Our target is a putative transcriptional regulator from Pseudomonadota: MDKVTLQTKLGTAVRERRQALEYSQDTFADAIGMHRAYYSAIERGERNVTLATLAKVAEGLDMPIAALMAQAKL

Our starting antibody Fv, with its heavy (H:) and light (L:) chains each numbered sequentially: VH: QVQLVQSGAEVKKPGASVKVSCKASGYTFTDYPMHWVRQAPGQGLEWMGRIGLYTVKTKYAPRLQDRVTMTRDTSTSTVYMELSSLRSEDTAVYYCARGGLSTPSYWGQGTTVTVSS VL: DVVMTQSPLSLPVTLGQPASISCKSSQSLVDSDGERMLNWFQQRPGQSPRRLIYEASNRISGVPDRFSGSGSGTDFTLKISRVEAEDVGVYYCMQRMADSHTFGQGTRLEIK

The predicted pose of the binder on its target:
């Protein structure tokens, strides 16, 4: 699986879960202490995140990393 | 089939507390947050807050944050909303609603809470 | 808090005619990526509310296509192209731009 496909699947799953929590991008990024532009790029599949960043995002999304990866079909 | 079944009607005096339950079935309980929305007689809808069911993180409406507490019990798939220091203006129908922006809308049947002297 | 103002508050409509409901917010509901943080809900008489529209213009599955949402910034509109008897009820807009969600006052749609 190429890097772009990996990042896009993760970004889509992150976006879908954030929307299920009914956060805006702006309020979600603030809630997890992340710059808005950086978070927005994660959702668009434009970032190859570290495990530490993924963990921060998953905690904010009210879910374990394993469940987030499953939703992303990874 | 997704269902949200709420506890029965309550009559309370000013200054008391009420705890309304919402039992979820038909889906994985922790996959979606639960919202609470109330509606006073003849009035519109008021969002009270939400609870994330994996981490138990809450967000409450500022008007209510000093009086409302939301909790959950994963063993019974039940969410609770407790409102303390009740006033007559808290008389309303209280709804639980499953989050999920693009998914079908699932709401409980409502719980009437009456606060009277 | 973000204030949501609906108009009209009462909307009598002849069956088969169009209906239009306005919702105005005290601040922009468009986030930095262009997402519109506005939902529409319907509450039929004696029933719990249900979501009709999310992100200003996207219909929830099972909502008839005679319902459409539009708008951006602070001005949003819900339209029903041809009102049917089952459409009687109260319609609410709701913002999710802020951490605390708020509803408009509601618009009561009636058949005249």
């Amino acid at each position: 699986m190429d890097k772009v496909t990996l990042q896009t699947k993760l970004g889509t799953a992150v976006r879908e879960r954030r929307q299920a929590l009914e956060y805006s991008q702006d309020t979600f990024a603030d809630a997890i202490g992340m710059h808005r532009a950086y978070y927005s790029a994660i959702e668009r599949g434009e970032r190859n995140v570290t495990l530490a960043t993924l963990a921060k995002v998953a905690e904010g999304l009210d879910m374990p990393i394993a469940a987030l990866m499953a939703q992303a079909k990874l | 089939q997704v269902q949200l079944v709420q506890s029965g009607a309550e009559v309370k005096k000013p200054g008391a507390s009420v705890k309304v339950s919402c039992k979820a079935s038909g889906y994985t309980f922790t996959d979606y947050p639960m919202h609470w929305v109330r509606q006073a007689p003849g009035q519109g809808l008021e969002w009270m807050g939400r609870i994330g069911l994996y981490t138990v993180k809450t967000k409450y409406a500022p008007r209510l944050q000093d009086r409302v507490t939301m909790t959950r019990d994963t063993s019974t798939s039940t969410v609770y909303m407790e409102l303390s220091s009740l006033r007559s203006e808290d008389t309303a129908v209280y709804y639980c609603a499953r989050g999920g922006l693009s998914t079908p809308s699932y709401w409980g049947q409502g719980t009437t809470v009456t606060v009277s002297s | 808090d973000v204030v949501m103002t609906q108009s009209p508050l009462s909307l009598p409509v002849t069956l088969g005619q169009p209906a239009s409901i306005s919702c105005k917010s005290s601040q922009s509901l468009v986030d930095s990526d262009g997402e519109r943080m506005l939902n529409w809900f319907q509450q039929r008489p004696g029933q719990s509310p249900r979501r009709l529209i999310y992100e200003a213009s996207n219909r929830i599955s099972g909502v008839p296509d005679r319902f459409s949402g539009s708008g951006s910034g602070t001005d949003f509109t819900l339209k029903i192209s041809r009102v049917e008897a089952e459409d009687v009820g109260v319609y609410y807009c709701m913002q999710r731009m802020a951490d605390s969600h708020t509803f408009g006052q509601g618009t009561r749609l009636e058949i005249k």

Every effect reported here rests on a model's assessment of a predicted interface, so structures and outcomes alike are computed, not measured.

## Variant 1: H:56

We begin in CDR-H2 with V to G at position H:56, where the valine only grazes target D62. What this variant does to predicted binding, relative to the starting design, is improve it, so it becomes the parent, the design we build on and compare against.

Glycine makes no more contact than valine did. Perhaps it lets the loop bend more comfortably around D62, but the contacts don't settle that.

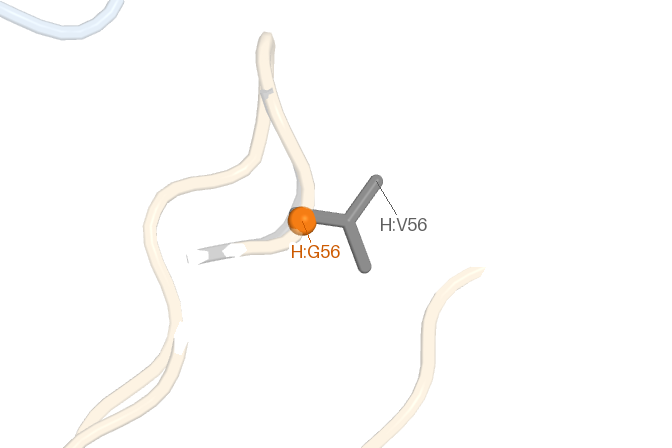
V to G at position H:56, with the old side chain gray and the new one orange; target residues, blue in these close-ups, are too distant to appear here. Throughout, dashed lines are the polar contacts of just the one model drawn; the text counts only contacts that most of the models share.

## Variant 2: L:37

Next is M to N at position L:37, in CDR-L1, where methionine rests against target S24. The predicted call is no real effect on binding, and the parent stays.

Asparagine rests against S24 too, while polar contacts elsewhere come and go. That serine apparently doesn't need a long hydrophobic neighbor.

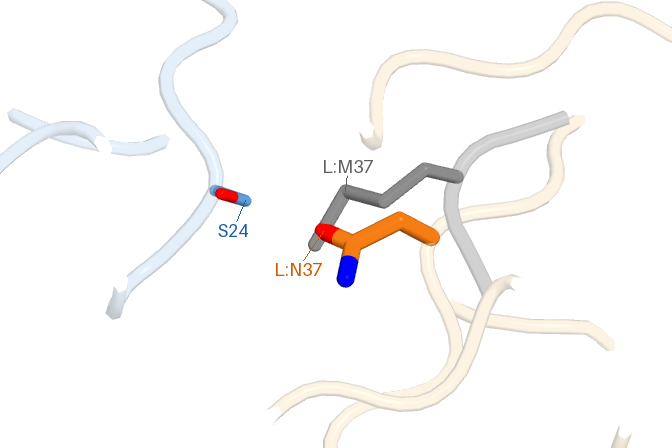
M to N at position L:37, with target S24.

## Variant 3: H:31

Now we reverse a charge in CDR-H1, with D to K at position H:31. The aspartate hydrogen-bonds through its backbone to target R17. The model expects binding to hold, and we keep the parent.

Lysine makes the same bond. Since the backbone supplies it, the side chain's charge probably matters little.

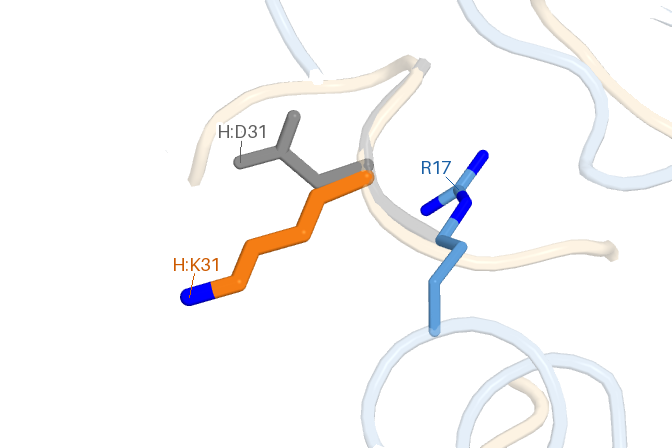
D to K at position H:31, with target R17.

## Variant 4: H:31 and L:98

This one pairs D to E at position H:31, beside target R17, with A to G at position L:98, a CDR-L3 site with no lasting target contact. Against the parent, the predicted binding outcome is a wash, and neither change is kept.

Glutamate preserves the backbone bond to R17, and glycine just brushes target T27. Again, H:31 looks tolerant.

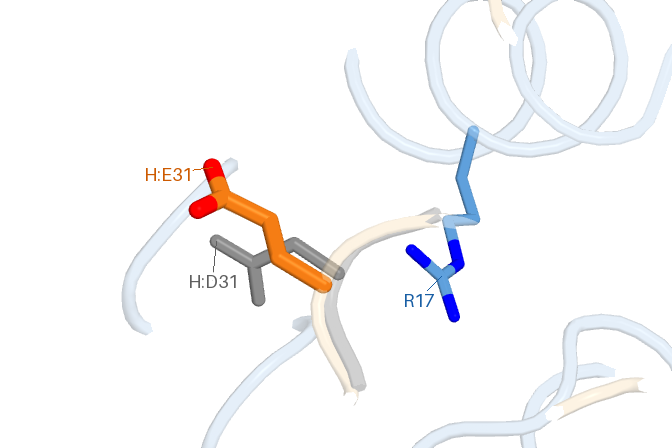
D to E at position H:31, with target R17.

## Variant 5: L:97

Take M to G at position L:97, in CDR-L3, where methionine skims target S24, D26 and T27. What this change does to modelled binding is improve it, and we have a new parent.

The glycine backbone hydrogen-bonds to S24, and L:D33 gains a salt bridge to target R44, though some hydrogen bonds elsewhere disappear. Plausibly the long methionine was crowding this polar patch and offering little in return.

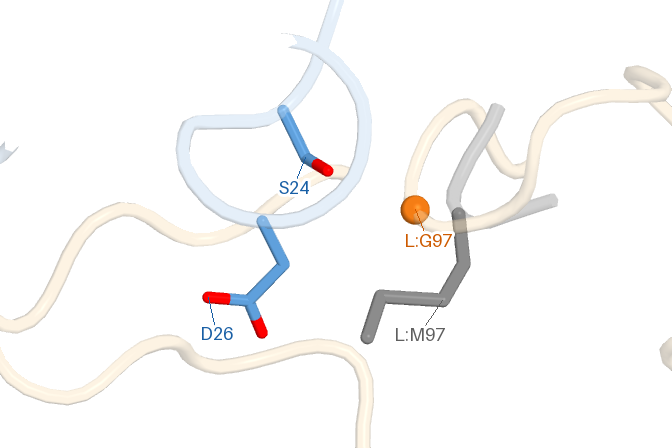
M to G at position L:97, with target S24 and D26.

## Variant 6: L:31

In CDR-L1 we have D to Y at position L:31. In this parent, the aspartate makes only glancing contact with target Q25. The predicted call is sharply reduced binding, so aspartate stays.

The ring lies against target S24, D26 and T27, and L:S32 gains hydrogen bonds to D26. But L:D33 loses its bonds to target Q25 and R44, and H:G100 its backbone bond to target A20. Making room for the ring may disturb the wider interface.

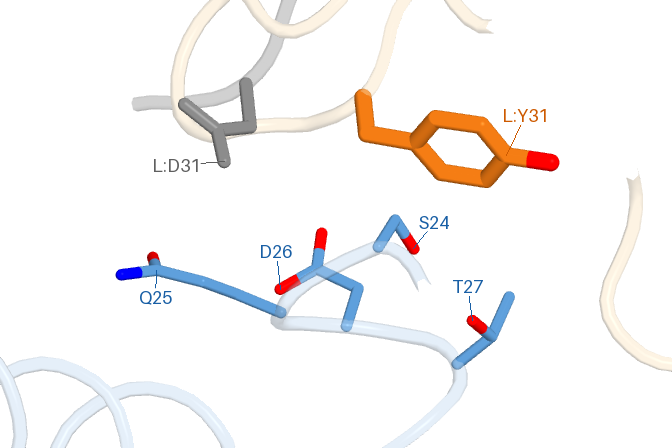
D to Y at position L:31, with target S24, Q25, D26 and T27.

## Variant 7: H:54 and H:103

Here Y to L at position H:54 comes with T to E at position H:103. The CDR-H2 tyrosine covers the target loop of D62, M63 and P64, with a backbone bond to D62, while the CDR-H3 threonine has no consistent contact. The model expects binding to fall, and both changes are dropped.

Leucine keeps the same partners, and glutamate finds none. Elsewhere, L:D33 comes near the like-charged target E43. Leucine may cover the loop less well than a flat ring, but we can't separate the two changes.

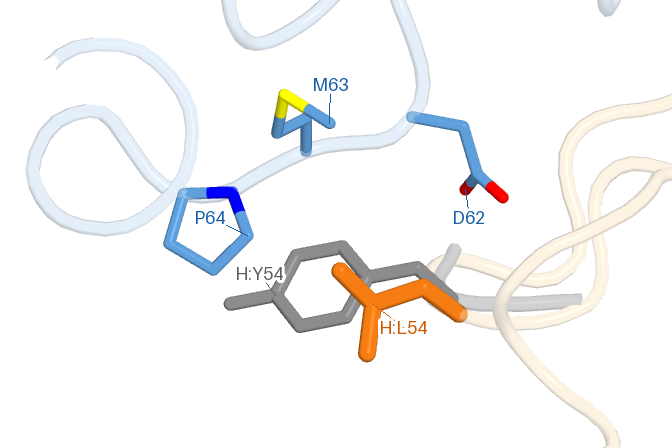
Y to L at position H:54, with target D62, M63 and P64.

## Variant 8: H:55 and L:37

Now consider T to Y at position H:55, in CDR-H2, together with M to N at position L:37. Threonine sits against target D62, bonding through both backbone and side chain, and methionine meets target S24. The computed binding outcome is a gain, and both changes enter the parent.

Tyrosine gives up the side-chain bond but keeps the backbone one and extends across target M63 and P64. Asparagine still meets S24, and hydrogen bonds rearrange around target A20 and L21. Since the L:37 change alone was neutral in an earlier parent, broader coverage by the ring is the likelier explanation, though tyrosine is untested on its own.

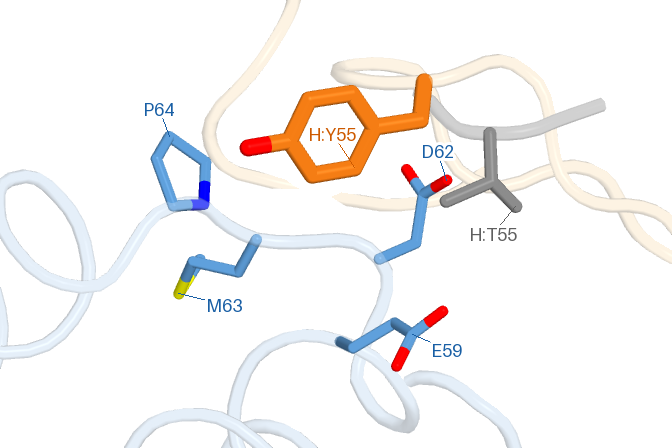
T to Y at position H:55, with target E59, D62, M63 and P64.

## Variant 9: H:57

Further along CDR-H2 is K to R at position H:57. Lysine hydrogen-bonds to the backbone of target E59 and lies against target D62, which its own backbone also bonds to. What this variant does to predicted binding is essentially nothing, so lysine stays.

Arginine retains those contacts and adds a salt bridge to E59. Either long, positive side chain seems adequate beside these acidic residues.

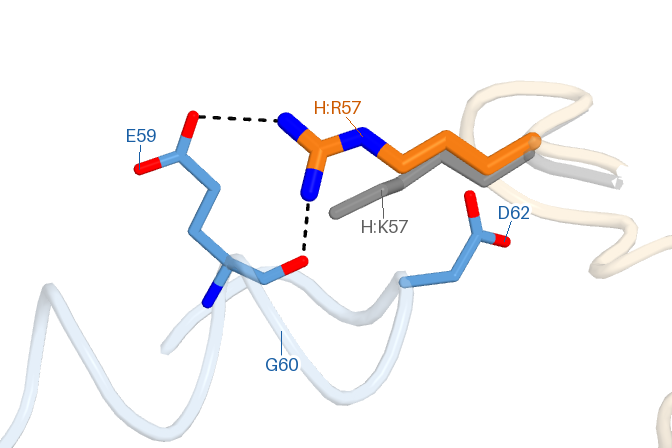
K to R at position H:57, with target E59, G60 and D62.

## Variant 10: L:97

We return to CDR-L3 for G to N at position L:97. In the current parent, glycine only brushes target S24 and T27. The predicted call is unchanged binding, and glycine remains.

Asparagine brushes the same residues. So the earlier gain here probably came from removing methionine more than from anything unique to glycine.

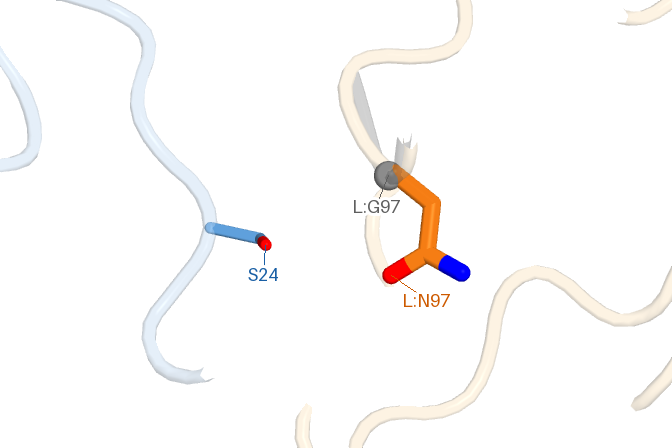
G to N at position L:97, with target S24.

## Variant 11: L:31

What about D to N at position L:31? The aspartate now hydrogen-bonds to the backbone of target Q25 and D26, and sits against D26 despite their shared negative charge. The model expects binding to hold, and the parent stands.

Asparagine stays against D26 but loses those hydrogen bonds along with the repulsion. The two effects may roughly cancel.

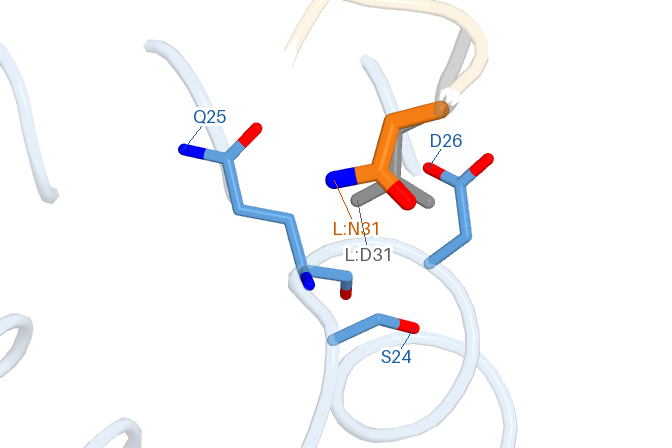
D to N at position L:31, with target S24, Q25 and D26.

## Variant 12: H:55

Next comes Y to W at position H:55, where tyrosine spans target D62, M63 and P64. Compared with the parent, the predicted binding outcome is a large loss, and we keep tyrosine.

Tryptophan holds on to D62 but loses M63 and P64, and the backbones of H:G56 and H:K57 let go of D62. The larger ring probably doesn't fit, and pushes its own loop out of place.

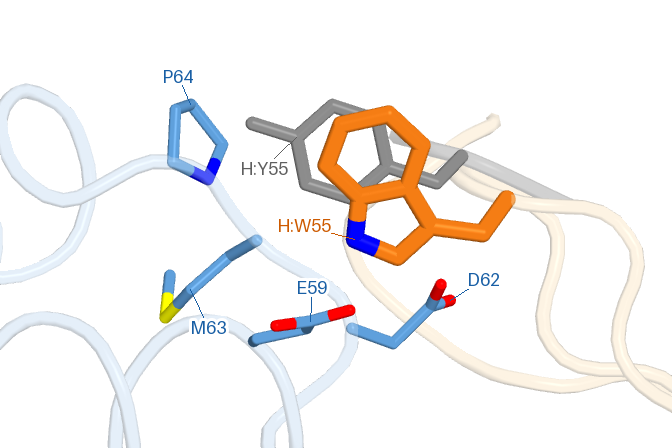
Y to W at position H:55, with target E59, D62, M63 and P64.

## Variant 13: H:54

Next door is Y to K at position H:54. This tyrosine contacts target D62, M63, P64 and A67, with a backbone bond to D62. What the variant does to modelled binding is reduce it greatly, so it is set aside.

Lysine keeps only P64, and both it and H:G56 lose their backbone bonds to D62. A flexible, charged chain seems a poor substitute for a ring on this largely nonpolar patch.

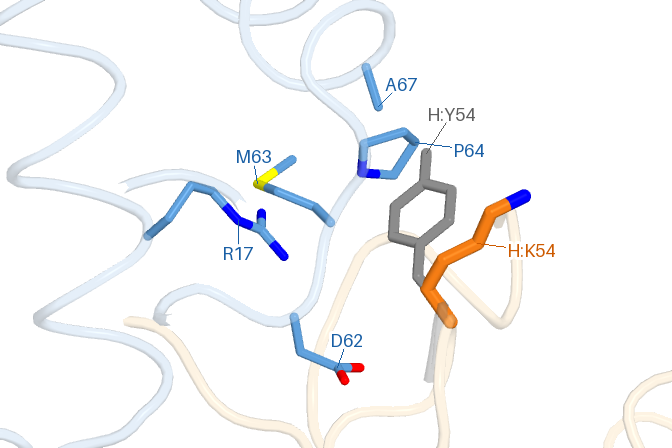
Y to K at position H:54, with target R17, D62, M63, P64 and A67.

## Variant 14: L:54

Over in the light-chain framework, we have Y to S at position L:54, whose tyrosine scarcely reaches target Q19. The predicted call is much weaker binding, and the parent is retained.

Serine makes no stable target contact. H:G56 loses its backbone bond to target D62, and L:H101 its bond to the backbone of target E22. The tyrosine's own contact can't explain so large an effect; it may support the surrounding binding loops.

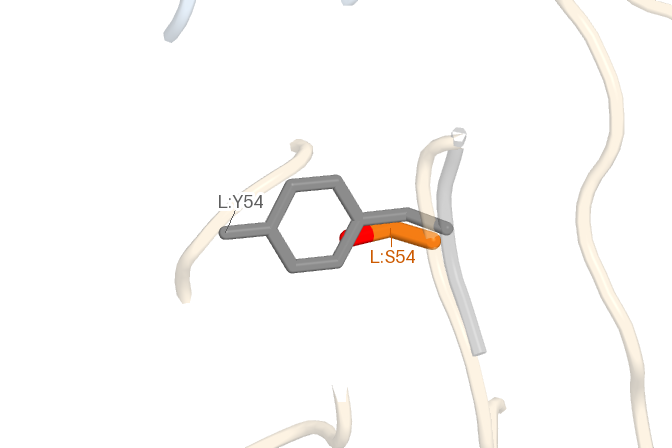
Y to S at position L:54, with the old binder laid onto the new pose and no target residue near enough to draw.

## Variant 15: L:33 and L:98

This variant combines D to N at position L:33 with A to D at position L:98. The CDR-L1 aspartate touches target S40 and forms a salt bridge with target R44, while the alanine grazes target T27. The model expects binding to rise, and both changes are carried forward.

L:N33 keeps S40 without the salt bridge, and L:D98 still only grazes T27. These contacts don't explain the gain, and we can't assign it to either change.

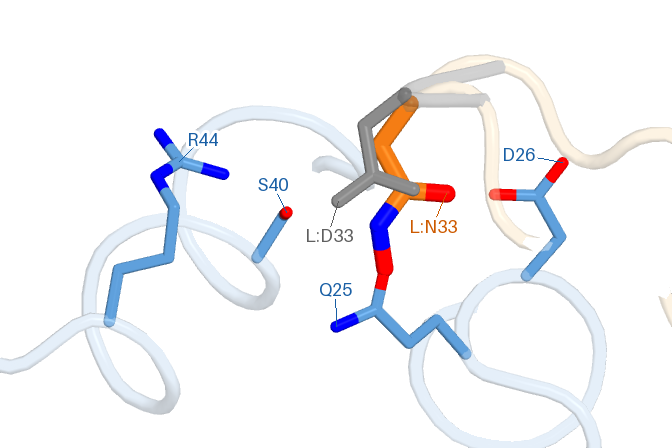
D to N at position L:33, with target Q25, D26, S40 and R44.

## Variant 16: L:96

Now take R to N at position L:96, in CDR-L3. Arginine lies along target E22 and forms a salt bridge with it, though it also sits near the positive target R18. The computed binding outcome is a loss, so arginine stays.

Asparagine offers just a hydrogen bond to the E22 backbone. The charge pairing and close fit are probably worth more than relief from R18.

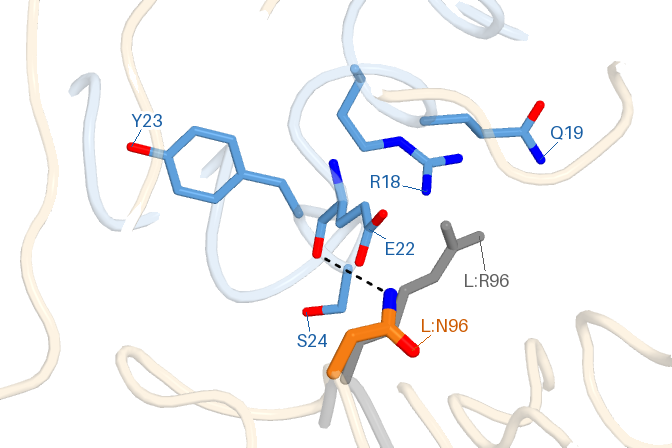
R to N at position L:96, with target R18, Q19, E22, Y23 and S24.

## Variant 17: L:31 and L:33

Both changes here are in CDR-L1: D to L at position L:31 and N to H at position L:33. Aspartate bonds to the backbone of target Q25 and D26, and asparagine touches target S40. The model expects binding to fall steeply, and neither is kept.

Leucine contacts target S24 and D26 without those bonds, histidine reaches target A37 as well as S40, and L:N37 loses S24. As with tyrosine, a bulkier, less polar residue at L:31 may suit this surface badly, though histidine could share the blame.

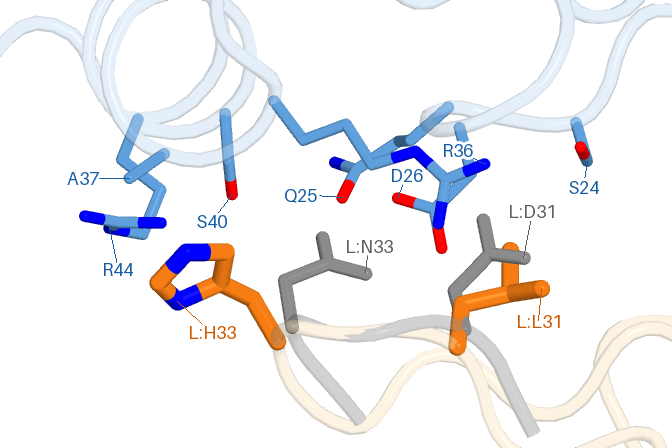
D to L at position L:31 and N to H at position L:33, with target residues including S24, Q25, D26, A37 and S40.

## Variant 18: H:32 and H:35

In CDR-H1, Y to E at position H:32 comes with H to Y at position H:35. The original tyrosine lightly touches target R17, and the histidine bonds to the backbone of target A20 and nestles against target L21 and E22. What this pair does to predicted binding is essentially nothing, and the parent stays.

H:E32 only skims R17 and A20, and H:Y35 only skims E22. Meanwhile H:W47 moves against E22, and the light chain gains hydrogen bonds to the target backbone, which may compensate.

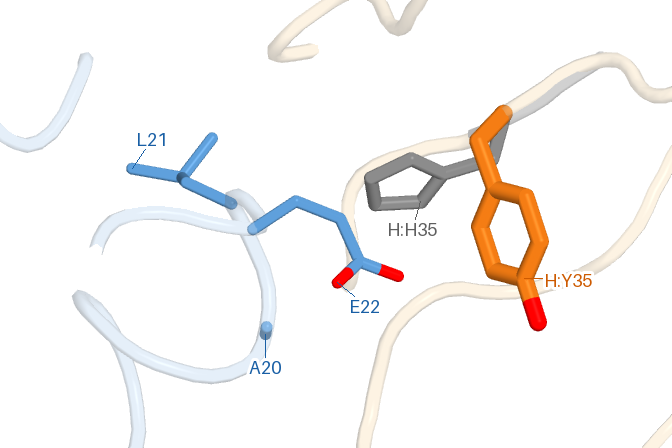
H to Y at position H:35, with target A20, L21 and E22.

## What this target wants

The best design overall is variant 15, predicted to bind far better than the start. It carries H:Y55, H:G56, L:N33, L:N37, L:G97 and L:D98.

Here is its sequence: VH: QVQLVQSGAEVKKPGASVKVSCKASGYTFTDYPMHWVRQAPGQGLEWMGRIGLYYGKTKYAPRLQDRVTMTRDTSTSTVYMELSSLRSEDTAVYYCARGGLSTPSYWGQGTTVTVSS VL: DVVMTQSPLSLPVTLGQPASISCKSSQSLVDSNGERNLNWFQQRPGQSPRRLIYEASNRISGVPDRFSGSGSGTDFTLKISRVEAEDVGVYYCMQRGDDSHTFGQGTRLEIK

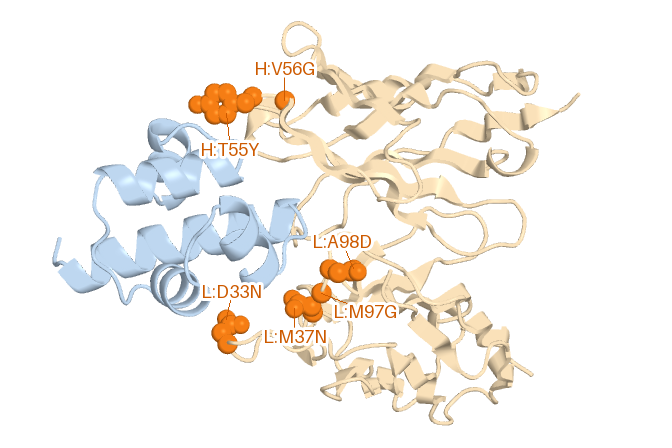
The whole final complex, with the target pale blue, the binder pale orange and the side chains that differ from the start as orange spheres.

At the target's D62, M63 and P64 loop, the predictions favor tyrosines at H:54 and H:55, glycine at H:56, and a CDR-H2 backbone that hydrogen-bonds to D62. Lysine or arginine serves at H:57, beside target E59. They strongly disfavor lysine at H:54 and tryptophan at H:55, and leucine at H:54 is suspect.

Around target E22, they favor positive charge. L:R51 and L:R96 both form salt bridges there, though only L:R96 is tested. Nearby, the acidic L:E35 and L:E55, also untested, pair with target R15.

Along the polar stretch from target S24 to T27, they favor compact residues: aspartate or asparagine at L:31, and glycine or asparagine over methionine at L:97. They argue against tyrosine, and probably leucine, at L:31. The combination of L:N33 and L:D98 is preferred, for reasons the contacts leave open.

Finally, the predictions tolerate either charge at H:31, where the backbone makes the contact, and they favor keeping the framework tyrosine at L:54, however little of the target it touches.